# Substitutions in a nanobody against holo-[acyl-carrier-protein] synthase

The target is holo-[acyl-carrier-protein] synthase from unclassified Gammaproteobacteria.

Target sequence: MIYGVGTDICKLSRIESMKSLDAFAEKILSDNEKKIFSSKDETQKIKFLGLQFAAKEAFVKALGTGFKKPMMPNQISVLRNDEGKPIIEFDESIKSFINDLGIKSSHVSLSDDGGYAVAFVILEA

Starting nanobody, numbered sequentially along the chain: QVQLQESGGGLVQPGGSLRLSCAASGRIENKIASSWFRQAPGKEREFVAVAVDRLPITFYADSVQGRFTVSRDDAKNTVYLQMNSLKPEDTAVYYCAIFVSIKGGVSVAYWGQGTQVTVSS

Folding the sequences together gives this model.
Amino acid sequence: MIYGVGTDICKLSRIESMKSLDAFAEKILSDNEKKIFSSKDETQKIKFLGLQFAAKEAFVKALGTGFKKPMMPNQISVLRNDEGKPIIEFDESIKSFINDLGIKSSHVSLSDDGGYAVAFVILEA
Amino acid sequence: QVQLQESGGGLVQPGGSLRLSCAASGRIENKIASSWFRQAPGKEREFVAVAVDRLPITFYADSVQGRFTVSRDDAKNTVYLQMNSLKPEDTAVYYCAIFVSIKGGVSVAYWGQGTQVTVSS
């Protein structure tokens, strides 16, 4: 059963124009995502942040709540599995919250093209 | 009230093609995505394809990537699924779903009735 659907679009030039990419990364990235971020060059950092931000915004739109306690952006990880498919993982601190909503699975799709990062998220209960 | 009607399903040989259509009975406010799902007998419904509203951006399930193309004709209130190189594992009831945003940022879906696609040698 479909719990919710969300999409978000992040213009990469907006990320590029920020005073500090590191400050933004600290705000939105999980520890596992920060490891990936730190290994990237400047252009790759902008794209990565755009994709991760769009994915997290799409996720909370699918959830219908926005980012608020107990859930913050850095408690969600958008990673790639062994086949390169994007996946969503939750910090232990929010796993019970997600389970209590009845959410059994998630699907995330990501694309960066033409100066935009786009995400589409499906949550199933 | 908006209703969705799928058409274009049927029986086809492996390697064949079908084009599914999903027509909406009226204007849909706050549309965010037009999509296709499918359900084979005894299996859970699975995502197939989505066209993001107002953008030339589409996403596909891995199992159909490169073979299926989702598109829309906004003037006709219609979304399409072009299915090429069909395989027996594509046999399912295909549903269109149109997702809309409502008060509070919650997404809800209009679902069609479904159309049967059977790929059999």

All structures, and all verdicts on whether binding rises, falls or holds, are computed rather than measured.

## Round 1: p.Ser101Glu

With p.Ser101Glu in the binder's CDR3 loop, computed binding stays about the same. The substitution adds a negative charge, but neither version settles into a reliable position on the target, so there are no contacts to interpret. The starting design remains the parent sequence, which is replaced only when a variant scores above it.

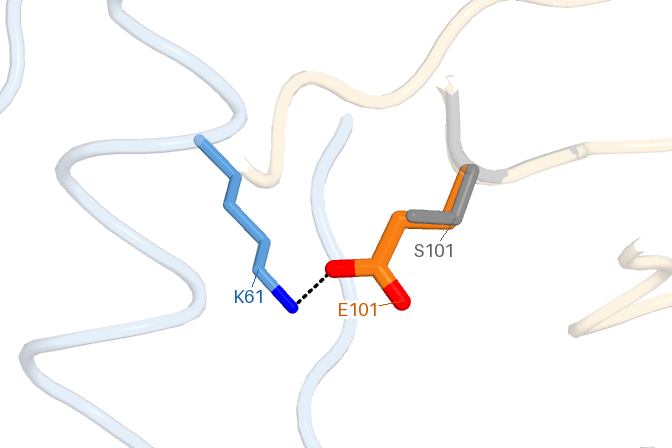
Position 101 near target Lys61 for p.Ser101Glu, with the old binder laid onto the new pose, the old side chain gray, the new one orange and the target blue. Dashes in these pictures mark polar contacts in a single prediction; only those that persist from model to model count as bonds in the text.

## Round 2: p.Ser107Gly

The CDR3 substitution p.Ser107Gly is predicted to bind worse and is dropped. Glycine may make the loop floppier, although the binder's placement is still too uncertain to support an explanation.

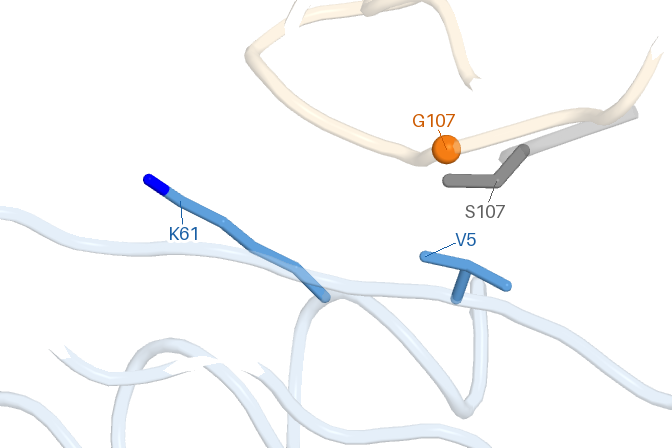
The binder's p.Ser107Gly, with target Val5 and Lys61.

## Round 3: p.Phe99Gly

The calculation disfavors p.Phe99Gly, also in CDR3, and the parent sequence stands. Again there is no dependable model of the complex. One possibility is that position 99 needs some hydrophobic bulk, which glycine cannot supply.

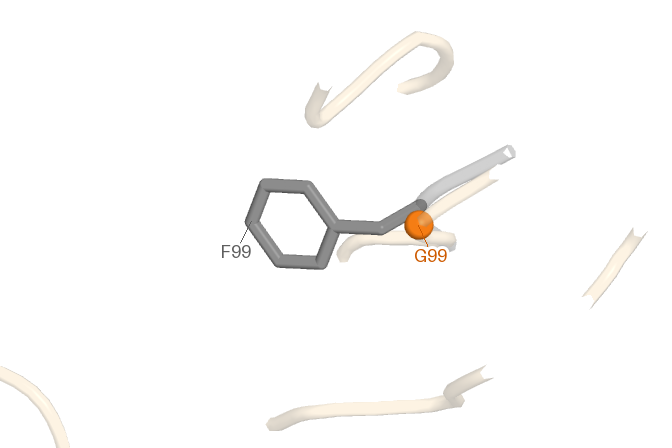
The p.Phe99Gly site, with the old binder laid onto the new pose and no target residue near enough to draw.

## Round 4: p.Arg54Glu, p.Leu55Val and p.Ser101Glu

Combining p.Arg54Glu and p.Leu55Val in CDR2 with p.Ser101Glu in CDR3 makes computed binding go up, and all three enter the parent sequence.

A credible pose now appears. Binder Val55 rests against Ile9 and Tyr116 on the target's strands, a natural setting for a nonpolar side chain. Binder Glu101 forms a salt bridge with Lys61 on a target helix, while Glu54 makes no consistent contact. Since p.Ser101Glu alone made little difference, the gain seems to need at least one CDR2 change, but their contributions cannot be separated.

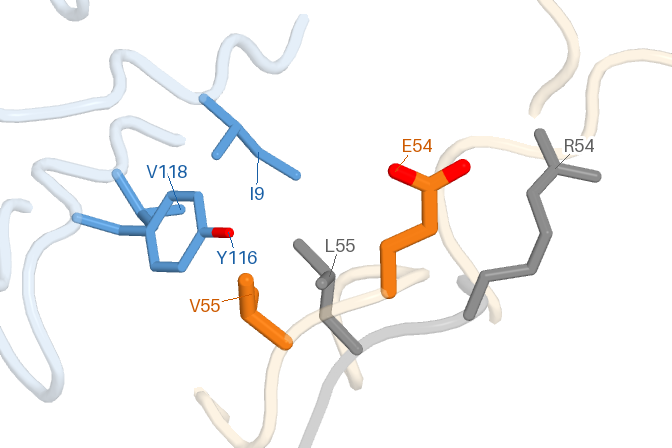
The binder's p.Leu55Val and p.Arg54Glu, with target Ile9, Tyr116 and Val118.

## Round 5: p.Phe99Leu

The variant carrying p.Phe99Leu in CDR3 scores above the parent sequence and replaces it. Leucine lies against target Val5, as phenylalanine did. Elsewhere, binder Ser107 gains a main-chain hydrogen bond with target Lys61, and binder Asp62 loses its salt bridge to target Lys85. Together with the glycine result, this suggests that a medium-sized hydrophobic residue suits position 99.

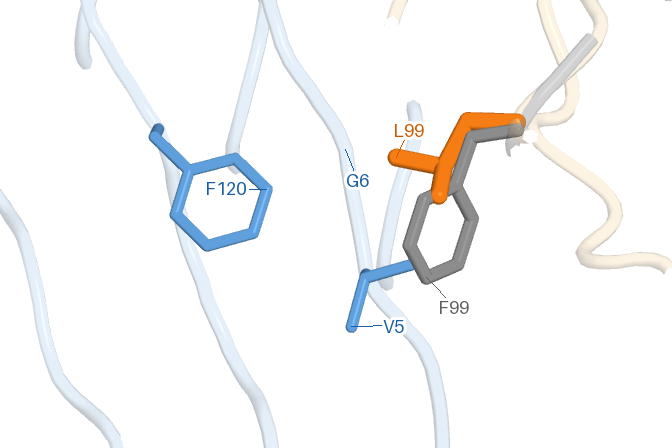
The binder's p.Phe99Leu among target Val5, Gly6 and Phe120.

## Round 6: p.Ala33Asn

In CDR1, p.Ala33Asn is predicted to bind far worse and is discarded. Alanine only grazes target Thr7, whereas asparagine hydrogen-bonds to it, and binder Val52 also comes into contact with that threonine. However, target Lys61 loses both its salt bridge to binder Glu101 and its backbone bond to binder Ser107. The new hydrogen bond may therefore come at the price of a poorer fit for CDR3.

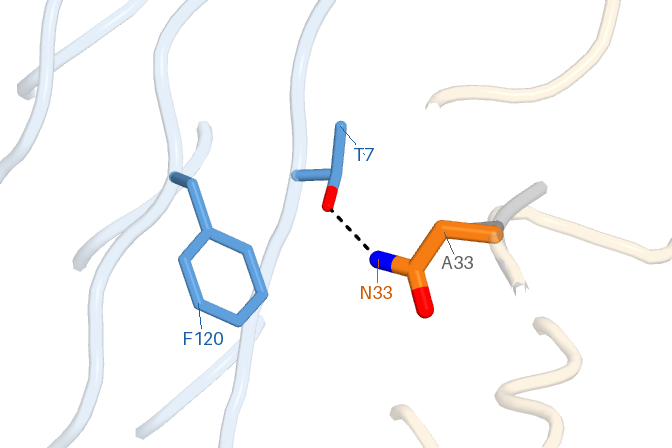
The binder's p.Ala33Asn beside target Thr7 and Phe120.

## Round 7: p.Gly105Ser

The CDR3 substitution p.Gly105Ser is favored by the calculation and is kept. Glycine brushes target Lys61, and serine adds only a light touch on Gly64 in a target loop.

More happens elsewhere, as binder Glu44, Ile57 and Phe59 gain contacts with target Met1, Asp112 and Ala119, respectively. Binder Val106 leaves target Gly64, and binder Ser107 gives up its packing and backbone bond with target Lys61. Serine is less flexible than glycine, so it may act by shaping the loop and adjusting how the nanobody sits.

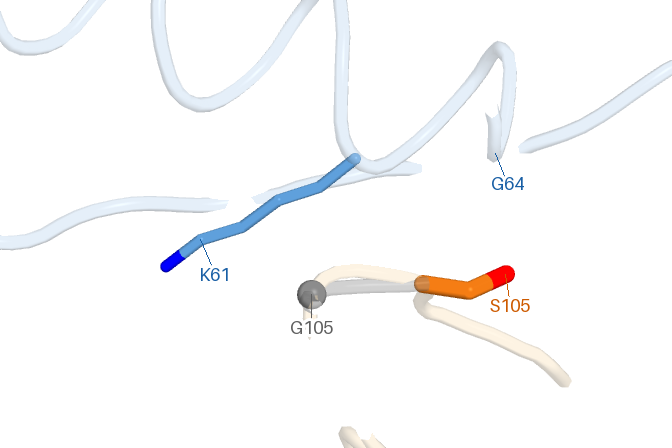
The binder's p.Gly105Ser, with target Lys61 and Gly64.

## Round 8: p.Ile32Val

Computed binding goes up with p.Ile32Val in CDR1, which joins the parent sequence. Both side chains sit against target Thr7, so the contacts do not explain the gain. Valine, shorter by one carbon, may simply fit more comfortably.

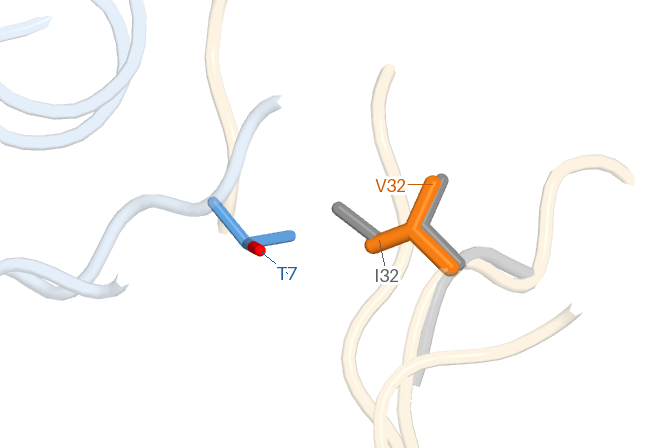
The binder's p.Ile32Val next to target Thr7.

## Round 9: p.Val50Leu, p.Val55Ser and p.Pro56Arg

Together, the CDR2 substitutions p.Val50Leu, p.Val55Ser and p.Pro56Arg score far below the parent sequence, and none is kept. Beforehand, binder Val50 meets target Phe120, binder Val55 covers target Ile9, Tyr116 and Val118, and binder Pro56 skims target Asp113. The variant cannot be placed with confidence. Crowding at 50, lost hydrophobic surface at 55 or a looser backbone at 56 could each contribute.

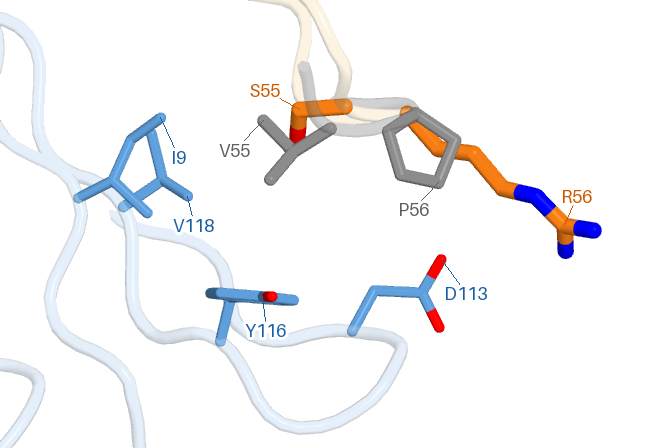
The binder's p.Val55Ser and p.Pro56Arg, laid onto the earlier design's pose, with target Ile9, Asp113, Tyr116 and Val118.

## Round 10: p.Val52Leu

With p.Val52Leu in CDR2, the design scores about level with the parent sequence, so valine stays. Valine contacts target Ile9 and Val118, while leucine reaches target Thr7 instead, and binder Ile57 loses touch with target Asp113. The position appears to tolerate a somewhat larger nonpolar side chain without profiting from it.

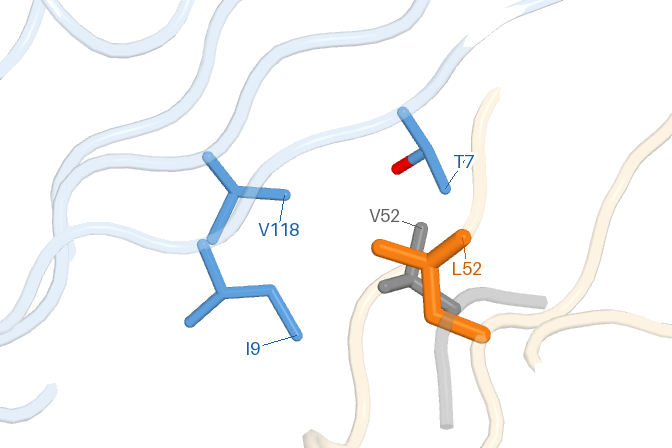
The binder's p.Val52Leu among target Thr7, Ile9 and Val118.

## Round 11: p.Val106Asn

Computed binding goes down with p.Val106Asn in CDR3, and it is not adopted. In the parent sequence, Val106 nestles against target Val5, Gly6 and Lys61 and shares a main-chain hydrogen bond with that lysine. Asparagine contacts target Gly64 instead.

Binder Ser107 takes over the backbone bond and binder Leu99 gains target Gly6 and Thr7, while binder Val55 loses target Val118. The rearrangement apparently fails to make up for valine's nonpolar packing.

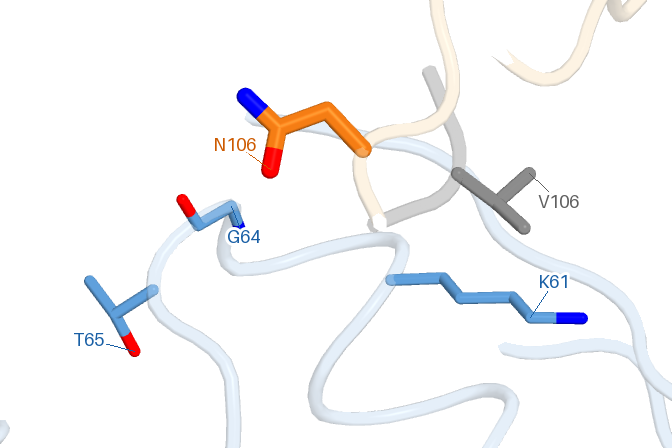
The p.Val106Asn site, with the old binder laid onto the new pose, near target Lys61, Gly64 and Thr65.

## Round 12: p.Val52Lys

The CDR2 substitution p.Val52Lys is strongly disfavored by the calculation and is dropped. Lysine keeps valine's contacts with target Ile9 and Val118 and adds Thr7, although binder Val55 parts from target Val118. Because leucine is tolerated here, the likely cost is burying a charge against a hydrophobic surface. Touching more of the target need not help when the chemistry is mismatched.

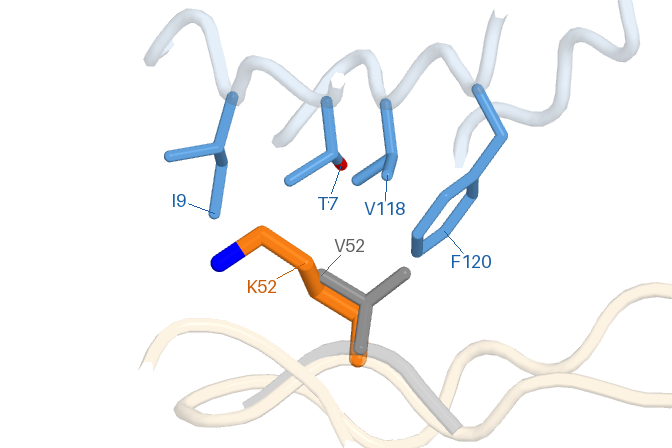
The binder's p.Val52Lys, with target Thr7, Ile9, Val118 and Phe120.

## Round 13: p.Phe59Ile

The p.Phe59Ile variant, altered in CDR2, is predicted to bind much worse and is set aside. Phenylalanine spans Ser109, Leu110, Ser111, Val118 and Phe120 on the target's strands, and isoleucine retains only Ser109.

Binder Ile57 moves from target Ser111 to Tyr116, binder Leu99 gains target Phe120, and binder Glu44 and Val55 lose target Met1 and Val118, respectively. Hydrophobicity alone seems insufficient at 59, where a broad, flat ring covers surface that a branched chain does not.

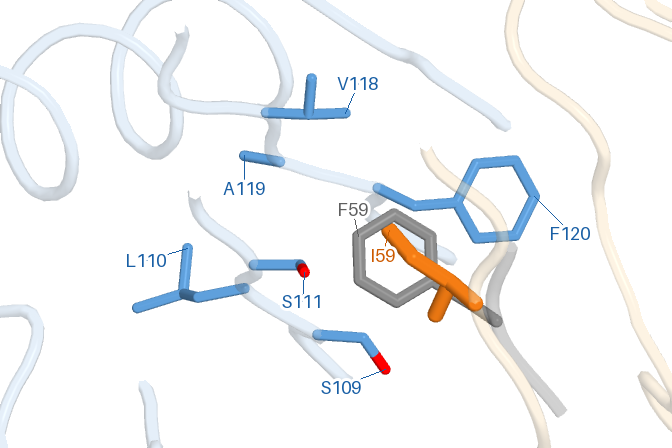
The binder's p.Phe59Ile over target Ser109, Leu110, Ser111, Val118, Ala119 and Phe120.

## Round 14: p.Val32Gln

With p.Val32Gln in CDR1, computed binding goes down sharply, and valine is retained. Glutamine still lies against target Thr7, so the contacts leave the drop unexplained. Valine's advantage over both isoleucine and glutamine hints at a snug site suited to a compact nonpolar group.

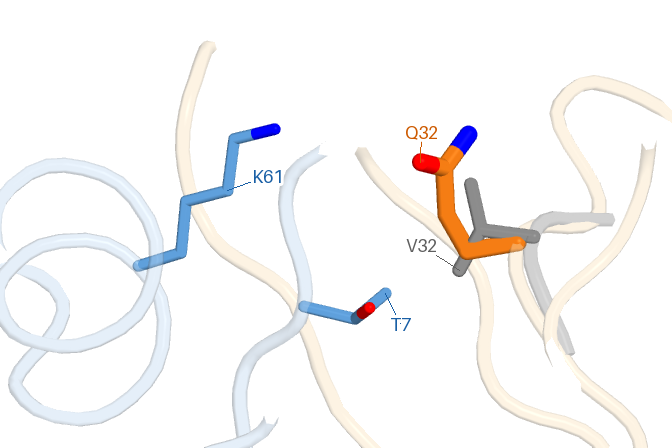
The binder's p.Val32Gln, with target Thr7 and Lys61.

## Round 15: p.Phe59Asn

The CDR2 substitution p.Phe59Asn scores far below the parent sequence and is rejected. With a small polar amide replacing the ring that covered target Ser109 to Ser111, Val118 and Phe120, no reliable pose remains. As with isoleucine, the result suggests that the aromatic ring anchors the interface.

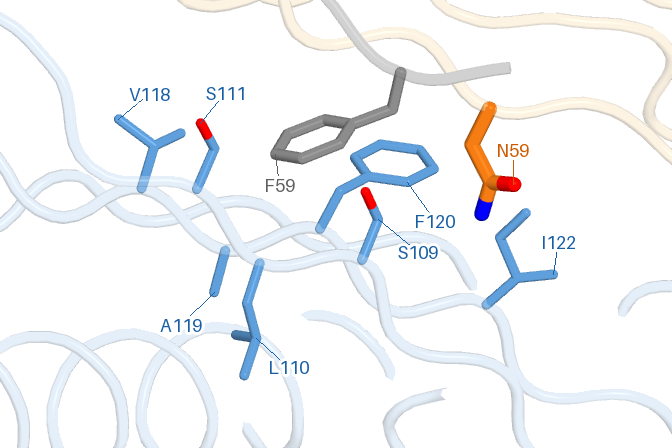
The binder's p.Phe59Asn, with target residues including Ser109, Ser111, Val118, Phe120 and Ile122.

## Round 16: p.Pro56Arg, p.Leu99Trp and p.Gly104Lys

Joining p.Pro56Arg in CDR2 with p.Leu99Trp and p.Gly104Lys in CDR3 gives a variant that the calculation heavily disfavors, leaving the parent sequence unchanged.

Binder Arg56 lacks proline's faint contact with target Asp113, and binder Trp99 stays on target Val5. Where binder Gly104 grazed target Val60 and Lys61, lysine grazes only the latter. Binder Glu44, Val55 and Val106 also lose target Met1, Val118 and Val5, respectively. Tryptophan's bulk, repulsion between the lysines and loss of proline's rigidity are all plausible causes, but none is isolated.

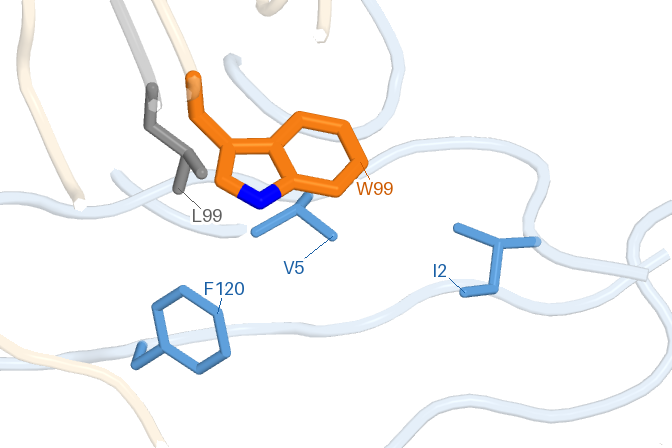
The binder's p.Leu99Trp near target Ile2, Val5 and Phe120.

## Round 17: p.Ile57Val, p.Ile102Val and p.Val108Ile

A variant with p.Ile57Val in CDR2 and p.Ile102Val and p.Val108Ile in CDR3 is predicted to bind better, and becomes the parent sequence.

Binder Val57 keeps target Ser111 and Val118 but no longer reaches Asp112 or Asp113. Binder position 102 has no persistent contact before or after. Binder Ile108 packs against target Val5, which valine scarcely reached. Withdrawing nonpolar surface from the aspartates and adding it beside Val5 could both help, though the gain belongs to the set as a whole.

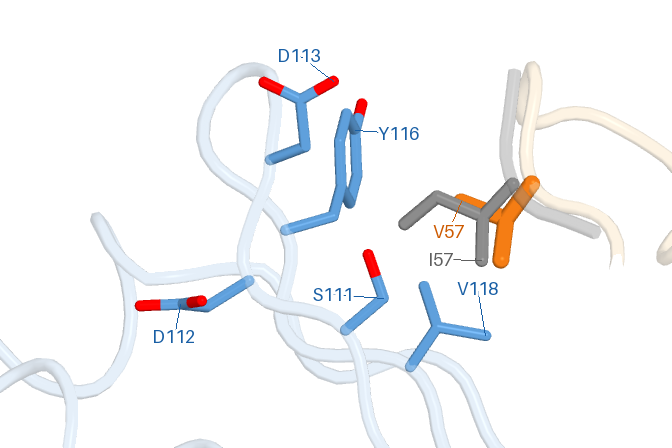
The binder's p.Ile57Val, with target Ser111, Asp112, Asp113, Tyr116 and Val118.

## Round 18: p.Val32Ala, p.Val55Tyr and p.Ser105Ala

When p.Val32Ala, p.Val55Tyr and p.Ser105Ala are made together, one in each CDR, computed binding goes down steeply, and none is carried forward.

Binder Ala32 hardly reaches target Thr7. Binder Tyr55 keeps target Tyr116, leans on Asp113 and hydrogen-bonds to the backbone of Asp113 and Gly114, but abandons Ile9 and Val118. Binder Ala105 settles against target Gly64, where serine only brushed Gly64 and Lys61. Lost packing at 32 and 55 may outweigh the new hydrogen bonds, although the individual effects are unknown.

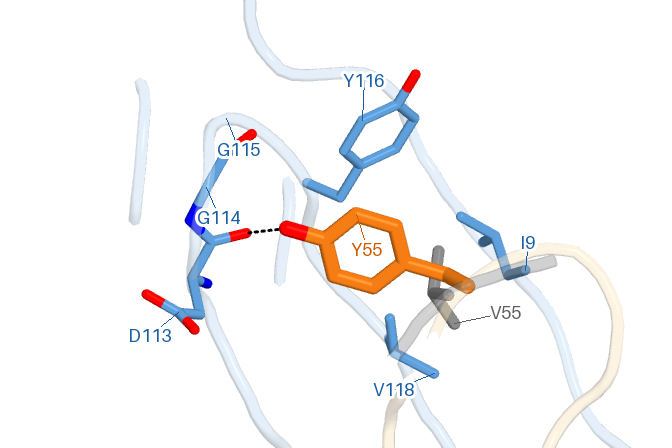
The binder's p.Val55Tyr, with target Ile9, Asp113, Gly114, Gly115, Tyr116 and Val118.

## The resulting design

The best design overall comes from round 17. It is predicted to bind far better than the start and has a confidently modelled interface. It carries p.Ile32Val, p.Arg54Glu, p.Leu55Val, p.Ile57Val, p.Phe99Leu, p.Ser101Glu, p.Ile102Val, p.Gly105Ser and p.Val108Ile.

Final sequence: QVQLQESGGGLVQPGGSLRLSCAASGRIENKVASSWFRQAPGKEREFVAVAVDEVPVTFYADSVQGRFTVSRDDAKNTVYLQMNSLKPEDTAVYYCAILVEVKGSVSIAYWGQGTQVTVSS

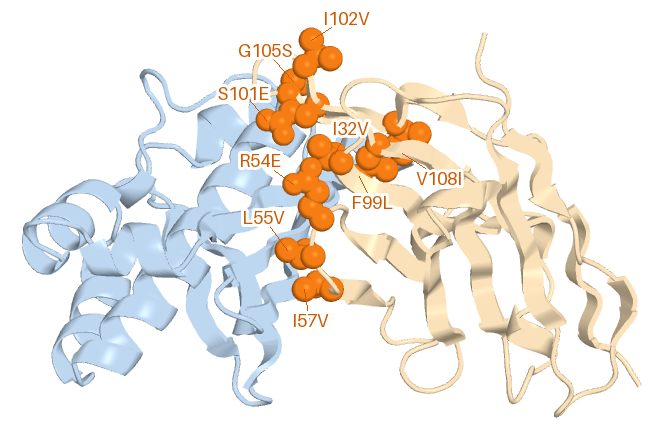
The whole final complex, with the target pale blue, the binder pale orange and the side chains that differ from the start as orange spheres.

## What this target wants from a binder

The predictions favor a closely fitted hydrophobic surface laid across the target's strands. In CDR2, that means an aromatic ring at 59 over target Ser109 to Ser111, Val118 and Phe120. Around it, compact nonpolar residues at binder positions 50, 52, 55 and 57 together cover target Ile9, Ser111, Tyr116, Val118 and Phe120. In CDR1, valine is the preferred residue among those tried at 32, facing target Thr7.

In CDR3, the favored design gathers the aliphatic Leu99, Val106 and Ile108 around target Val5 and has serine rather than glycine at 105. It holds target Lys61 through the charge of binder Glu101 and the backbone of Val106. The framework also contributes, though it was never varied: binder Phe37 meets target Ile2, Glu44 bonds to the backbone of target Met1, Phe47 covers target Phe120 and Ile122, and Asp62 pairs with target Lys85.

The calculations argue against lysine at binder position 52, polar amides at 32, 33, 59 and 106, glycine at 99 or 107, and loss of the ring at 59. Arginine at 56, tryptophan at 99 and serine or tyrosine at 55 are suspect too, but appear only in combinations. Overall, the predictions favor small adjustments of size and shape over new polar contacts that disturb the existing fit.